# Nanobody contacts on a Bacteroidota HPt domain

The nanobody covered a mostly helical surface of its target, an HPt domain-containing protein from unclassified Bacteroidota, where hydrophobic side chains lay beside acidic ones. All structures and binding outcomes described here were computed rather than measured.

Target sequence: MNSNKYKYINLSYLNEVADGNKDLIIELIEIFKSQIPEFNDLFNSYFASSNWYQIGLVAHKAKSSVAVIGMSKLADDLKILETLSKNSEKIDTYQAYIDNFNESTKHAVSELDDYISKI

Starting nanobody: QVQLQESGGGLVQAGGSLRLSCAASGNIFSNNVAGWYRQAPGKEREFVASISGNGRTNYADSVKGRFTISRDNAKNTVYLQMNSLKPEDTAVYYCAVIRLRVSPDDPDDDYWGQGTQVTVSS

Modelled complex:
């Protein structure tokens, strides 16, 4: 039985879909890492322009991305942000959700780098 | 909701060729990893091939050199060219987009197609 030794990520799904293909695992991780700055840029831009509905669309895409590497708590947070922002509700909380995304993905990247160094 | 539809399966003699197609009802391939998986009766589903948004490909060892994955973004379609087919390649072949995590909070359905049967006779 393989137990998860990472705090932010869980690679069970990634390993299942990659079926032992290390090159595919690495590629999926690199795709995730490349998306983080794009999501952060979009979150910041749409927040600055009060484009709440578009924040929800970004949150939806980010939710799918973080789910691949098993960031379940962040995926739940992003689902909440998606719902709130598409309805322009609780706008004063959006910056906190965006900050949490930035911080959590930084930690996840550190864990992913550790994982890649060991495979 | 985006749907994936496989086609191009069928019956072929060993040594023959088939080309599978996976058409998407929307633009989901250009920035994602598309893959082909297969499942023979009584066996677990196994990875066959993948192609990323930037065109990088990966193959299972059992098909490397015989199968080629490709993509046509203008048609929202991914292809699997299958050459030098063997009876062991007999399976239902599934197209998938590798970007979703199956969890209790998500829809049970992944971006997976319904499958197309490939039967290779000896």
């Amino acid at each position: 039985m393989n137990s998860n030794k990472y705090k932010y990520i869980n690679l069970s799904y990634l390993n299942e879909v990659a079926d032992g293909n290390k090159d595919l695992i690495i590629e999926l991780i690199e795709i995730f890492k490349s998306q983080i700055p794009e999501f952060n840029d979009l979150f910041n831009s749409y927040f600055a322009s009060s484009n709440w509905y578009q924040i929800g669309l970004v949150a939806h895409k980010a939710k799918s991305s973080v789910a691949v590497i098993g960031m379940s708590k962040l995926a739940d947070d992003l689902k909440i942000l998606e719902t709130l922002s598409k309805n322009s509700e609780k706008i004063d909380t959006y910056q906190a959700y965006i900050d949490n995304f930035n911080e959590s993905t930084k930690h996840a990247v550190s864990e992913l780098d550790d994982y890649i160094s060991k495979i | 909701q985006v749907q994936l539809q496989e086609s191009g399966g069928g019956l072929v003699q060993a040594g023959g060729s088939l080309r599978l197609s996976c058409a998407a009802s929307g633009n989901i391939f250009s920035n994602n990893v598309a893959g082909w998986y297969r499942q023979a009766p009584g066996k677990e589903r196994e990875f066959v091939a993948s192609i990323s948004g930037n065109g990088r490909t990966n193959y299972a060892d059992s098909v490397k050199g015989r199968f080629t994955i490709s993509r046509d973004n203008a048609k929202n379609t991914v292809y699997l060219q299958m050459n030098s087919l063997k009876p062991e390649d007999t399976a239902v072949y599934y197209c998938a987009v590798i970007r979703l995590r199956v969890s209790p909070d998500d829809p049970d359905d992944d971006y997976w197609g319904q499958g197309t049967q490939v039967t290779v006779s000896s």

Numbering is sequential along each chain, not by an antibody scheme. Initially, the nanobody's framework residues Tyr37 and Phe47 met the target around Val17 and Asp19, its CDR2 loop faced target Glu27, and its Val33 and Ile98 rested against target Leu28. Each design was made from the running best and compared with it.

## The CDR3 loop

The R99A/R101M variant was a stronger predicted binder than the starting nanobody. Binder Ala99 grazed target Ser64 and Val68, as the arginine had, while Met101 brushed target Gln35 and Lys61, where Arg101 had lacked a steady contact. The pose shifted, and these light contacts did not explain the gain. This design became the running best.

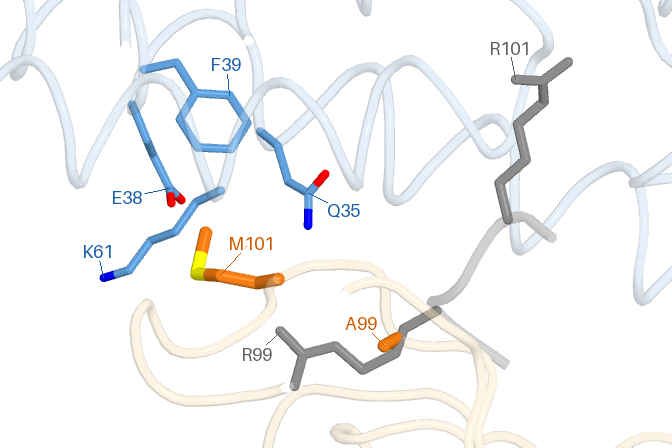
R99A/R101M near target Gln35 and Lys61, with the old binder laid onto the new pose, old side chains gray, new ones orange and target residues blue. In every panel, a dashed line is a polar contact in that particular model; the text goes by what most predictions agree on, which may be fewer bonds.

## CDR2 around binder Asn58

Following N58L/D108Q, the complex showed impaired predicted binding. Binder Asn58 had packed against target Asp23 and Leu24 and hydrogen-bonded to Glu27. Leucine kept the packing but could not form that bond, and binder Tyr59 lost its backbone hydrogen bond to target Asn21. Binder position 108 had no steady contact either way, making these polar losses the likelier cause.

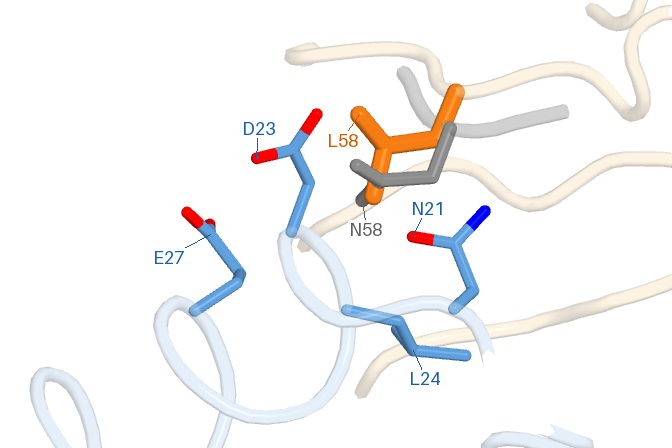
N58L beside target Asn21, Asp23, Leu24 and Glu27.

The modelled grip of the N58R/Y59Q variant loosened greatly, and it could not be placed reliably on the target. Although arginine suited the acidic surroundings in charge, it may have been too long to replace binder Asn58. The Tyr59 change could also have disturbed CDR2.

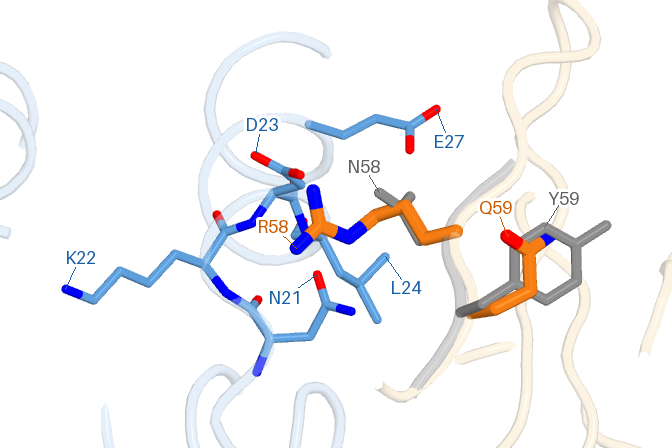
N58R/Y59Q laid onto the earlier pose, near target Asn21, Asp23 and Glu27.

The N58T/S103R variant was a weaker predicted binder than the running best, with an uncertain pose. Threonine, though polar, may have been too short to reach target Glu27. Binder Ser103 in CDR3 had only skimmed target His60, but a bulky arginine there might also have contributed.

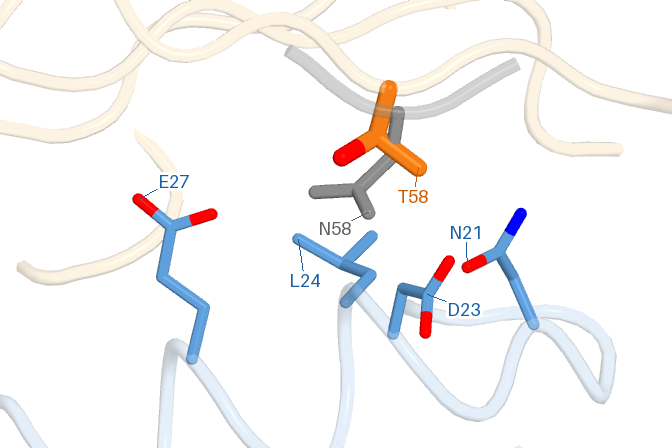
N58T among target Asp23, Leu24 and Glu27.

## CDR3 around binder Ile98

Following I98Y/D110L, computed binding was severely impaired, and no dependable pose emerged. Binder Ile98 had lain against target Val17 and Leu28, while binder Asp110 had hydrogen-bonded to target Tyr13. Tyrosine may have crowded the hydrophobic patch, and leucine could not supply aspartate's bond.

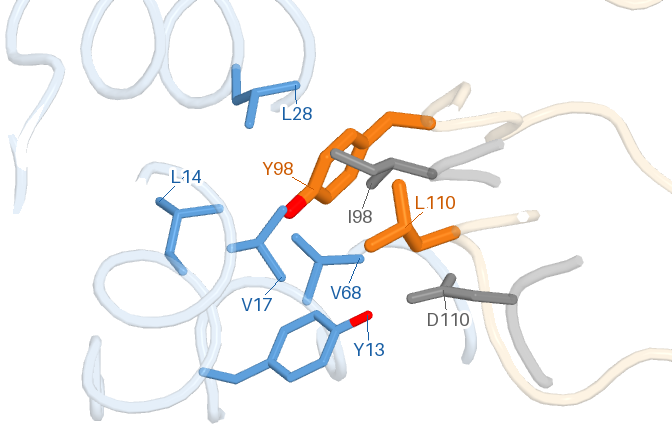
I98Y/D110L with target Tyr13, Val17 and Leu28.

The predicted grip of the I98N/S103R variant loosened sharply, leaving its placement unresolved. A polar amide at binder position 98 probably matched target Val17 and Leu28 poorly, though its effect could not be separated from that of S103R.

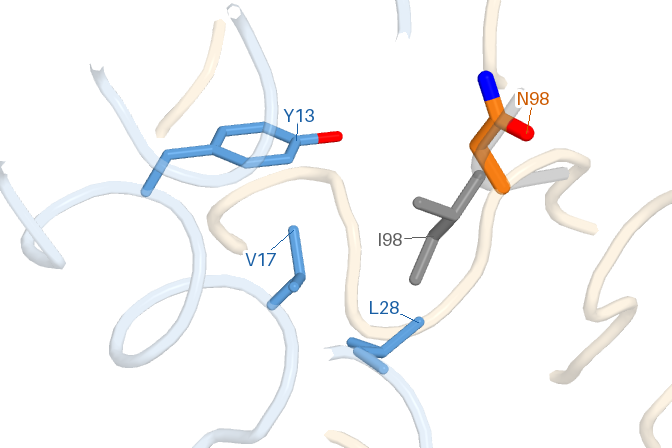
I98N laid onto the earlier pose, beside target Tyr13, Val17 and Leu28.

## CDR2 along target Leu24 and Glu27

The R56H/V102S variant was about the same as the running best in predicted binding. Binder Arg56 had packed against target Glu27 and formed a salt bridge with Glu30, whereas histidine only grazed Glu27. In CDR3, binder position 102 traded packing against target Ser64 for a hydrogen bond to it. A loss and a gain may have cancelled, and neither change was kept.

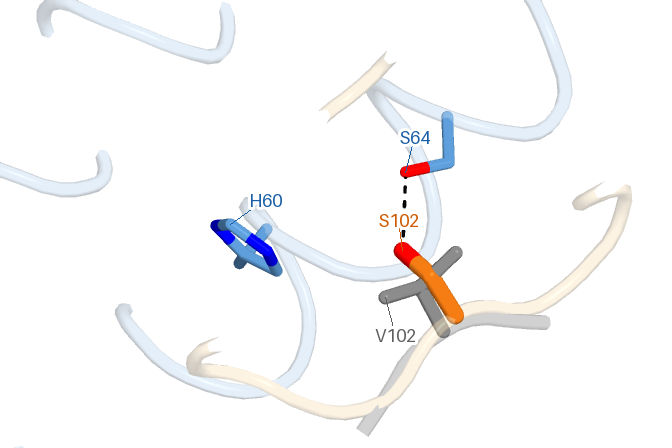
V102S next to target His60 and Ser64.

Following S50Y/S52D, the complex showed poorer predicted binding. Binder Tyr50 lay against target Leu24, as serine had, but Asp52 replaced a hydrogen bond to target Glu27 with a nearby like charge. Binder Arg56 and Asn58 also lost packing, although Asn58 gained hydrogen bonds to target Asn21 and Asp23. Repulsion was a plausible cause, possibly compounded by tyrosine's bulk.

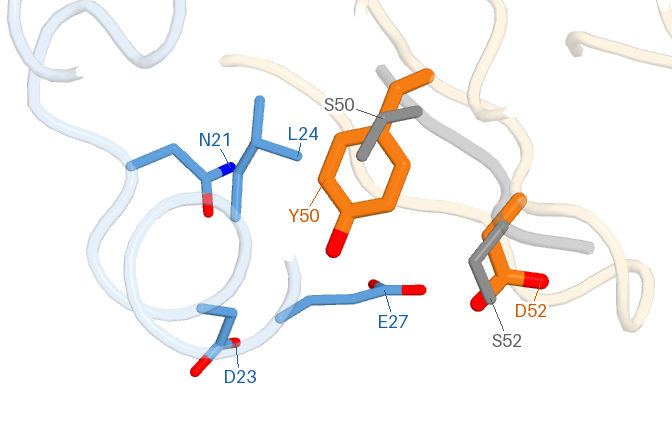
S50Y/S52D facing target Asn21, Asp23, Leu24 and Glu27.

The computed grip of the S50F/R56N variant became far looser, with no trustworthy pose. Phenylalanine may have been too large where binder Ser50 had met target Leu24, and neutral asparagine could not preserve Arg56's salt bridge to target Glu30.

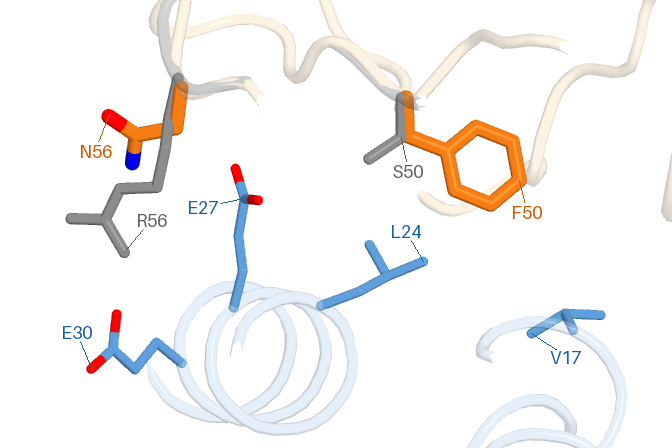
S50F/R56N laid onto the earlier pose, near target Leu24, Glu27 and Glu30.

## The binder loops around target Glu27 and Leu28

The I98S/L100S variant was a much weaker predicted binder than the running best, and its pose was unclear. Binder Leu100 had no steady contact in the running best, so removing Ile98's hydrophobic packing against target Val17 and Leu28 seemed the likelier cause.

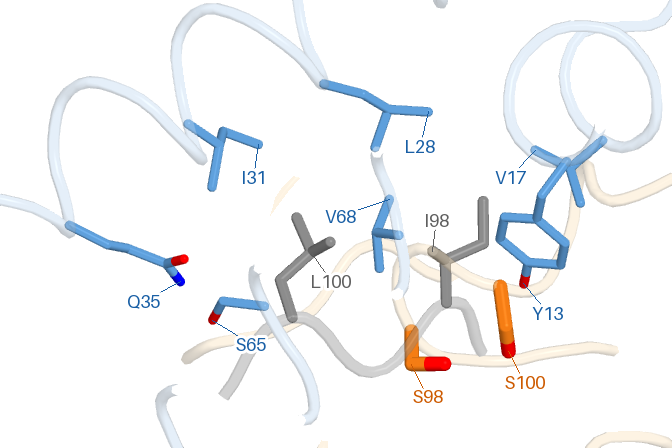
I98S/L100S laid onto the earlier pose, with target Val17, Leu28 and Ile31.

Following V33A/N58Y, modelled binding fell steeply, and the new contacts could not be established. Alanine in CDR1 would offer target Leu28 less surface than binder Val33 had, while tyrosine probably could not reproduce Asn58's compact fit beside target Glu27.

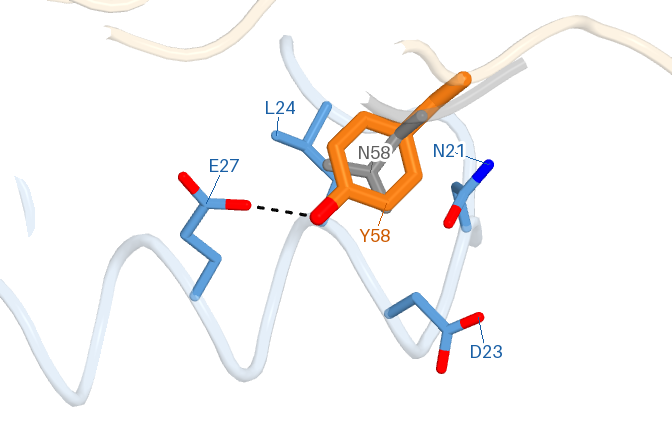
N58Y near target Asp23, Leu24 and Glu27.

The predicted grip of the R56N/N58E variant loosened, and no reliable arrangement was found. Together the changes removed a positive charge from CDR2 and added a negative one, probably a poor match for target Asp23, Glu27 and Glu30.

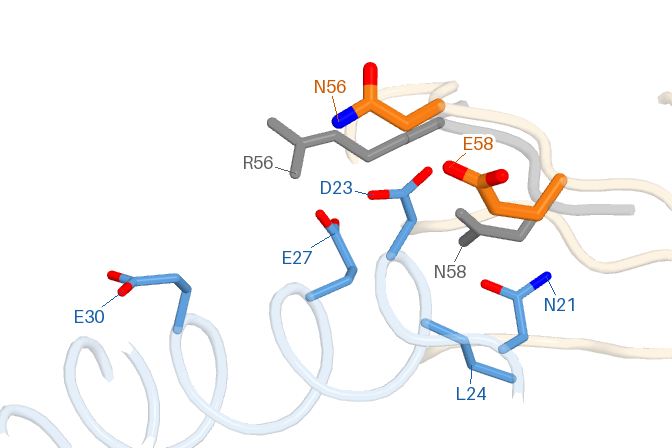
R56N/N58E alongside target Asp23, Glu27 and Glu30.

The V33M/L100T variant was predicted to bind more weakly than the running best, with its position in doubt. Designs with smaller and larger residues at binder position 33 had now both fared worse, suggesting that valine suited target Leu28, though neither change was tested alone. The running best still carried only R99A/R101M.

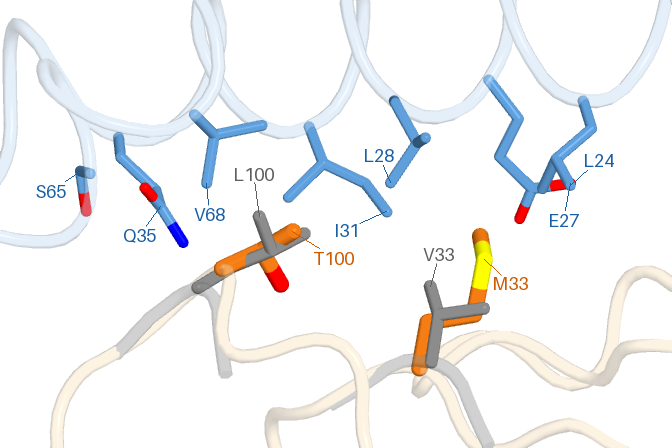
V33M/L100T with target Leu28, Ile31 and Val68.

## CDR3 and the helix bearing target Ser64

Following A99N/M101Q, the complex showed greatly improved predicted binding. The pose shifted, and both positions went from glancing contact to packing: binder Asn99 against target Ile31, and Gln101 against target Tyr13, Ala67 and Val68. Gln101 also formed a backbone-to-backbone hydrogen bond with target Ser64.

Elsewhere, binder Arg45 gained a salt bridge to target Glu16, the Ile98 backbone bonded to target Tyr13, and Leu100 settled against target Ser64. Binder Asn58, Tyr59 and Ile98 lost their contacts with target Asp23, Asn21 and Val17, respectively. The benefit probably came from this broader reseating, and could not be assigned to either change alone. This design became the running best.

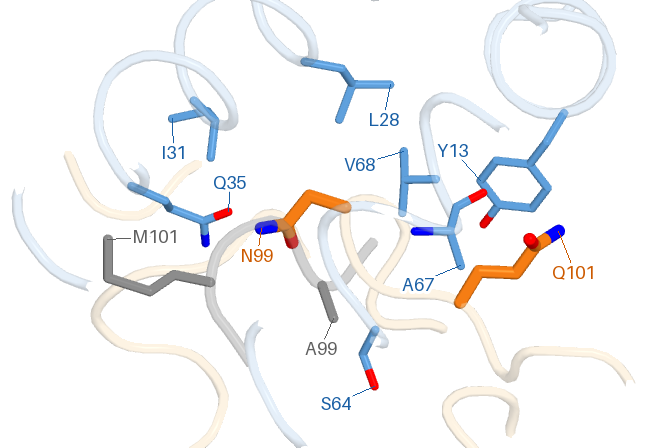
A99N/M101Q near target Tyr13, Ile31, Ser64 and Val68, with the old binder laid onto the new pose.

The modelled grip of the S50D/N99Y variant loosened drastically, without a convincing pose. Binder Ser50 had lightly touched target Leu24, so aspartate may have brought a charge too near a hydrophobic side chain. Tyrosine may also have overfilled the space where binder Asn99 met target Ile31.

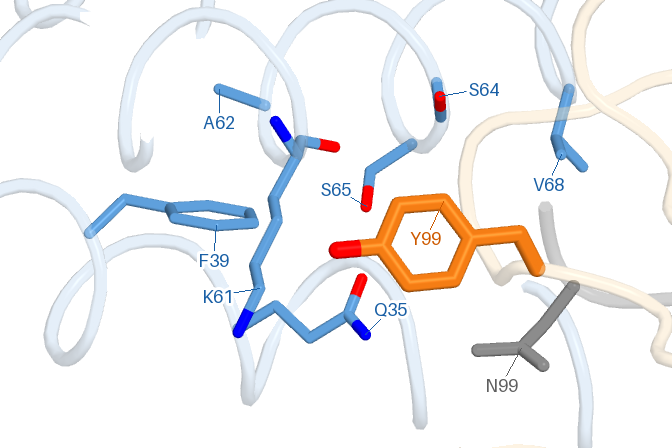
N99Y laid onto the earlier pose, near target Gln35, Ser65 and Val68.

The L100N/Q101R variant was a stronger predicted binder than the running best. Binder Asn100 hydrogen-bonded to target Ser64, where leucine had only packed. Arg101 kept glutamine's contacts, added a hydrogen bond from its backbone to target Ser64, and bonded to the backbone of target Ala67. Arginine's long stem and polar tip plausibly suited this mixed surface.

Binder Ile98 regained target Val17, and binder Pro104 came to rest on target Ala67 and Ser72. Binder Asp105 lost a backbone hydrogen bond to target Lys79, while Asp106 lost both a salt bridge to target Lys63 and an unfavorable approach to Glu82. Both changes were kept.

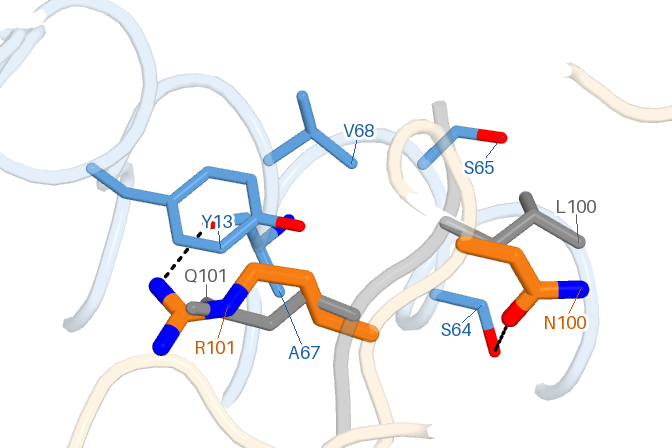
L100N/Q101R against target Tyr13, Ser64, Ala67 and Val68.

## The whole interface

The best design overall carried R99N/L100N relative to the start, with position 101 back at arginine, and was predicted to bind far better than the starting nanobody. Binder Arg101 had begun without a steady contact, so its value apparently depended on its neighbors and the pose.

Final nanobody: QVQLQESGGGLVQAGGSLRLSCAASGNIFSNNVAGWYRQAPGKEREFVASISGNGRTNYADSVKGRFTISRDNAKNTVYLQMNSLKPEDTAVYYCAVINNRVSPDDPDDDYWGQGTQVTVSS

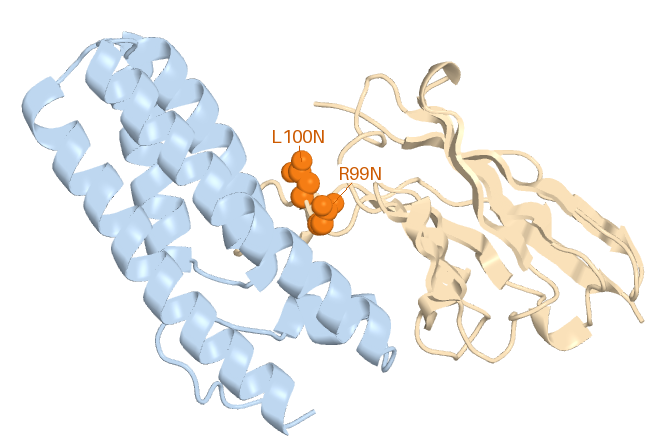
The final complex, with the target pale blue, the binder pale orange and side chains that differ from the start as orange spheres.

The predictions favored medium-sized, branched hydrophobic residues at binder Val33 and Ile98, together covering target Val17, Leu24 and Leu28, beside the untested framework aromatics Tyr37 and Phe47. Facing target Glu27, they favored compact hydrogen-bond donors at binder Ser52 and Asn58, with arginine at 56, although histidine was tolerated alongside V102S. In CDR3, they favored Asn99 against target Ile31, Asn100 bonded to target Ser64, and Arg101 lying across target Tyr13, Ala67 and Val68.

Because changes came in pairs, what to avoid remained an inference. The predictions disfavored designs that added acidic residues to CDR2, put aromatic bulk at binder positions 50 or 99, or replaced binder Val33, Asn58 or Ile98.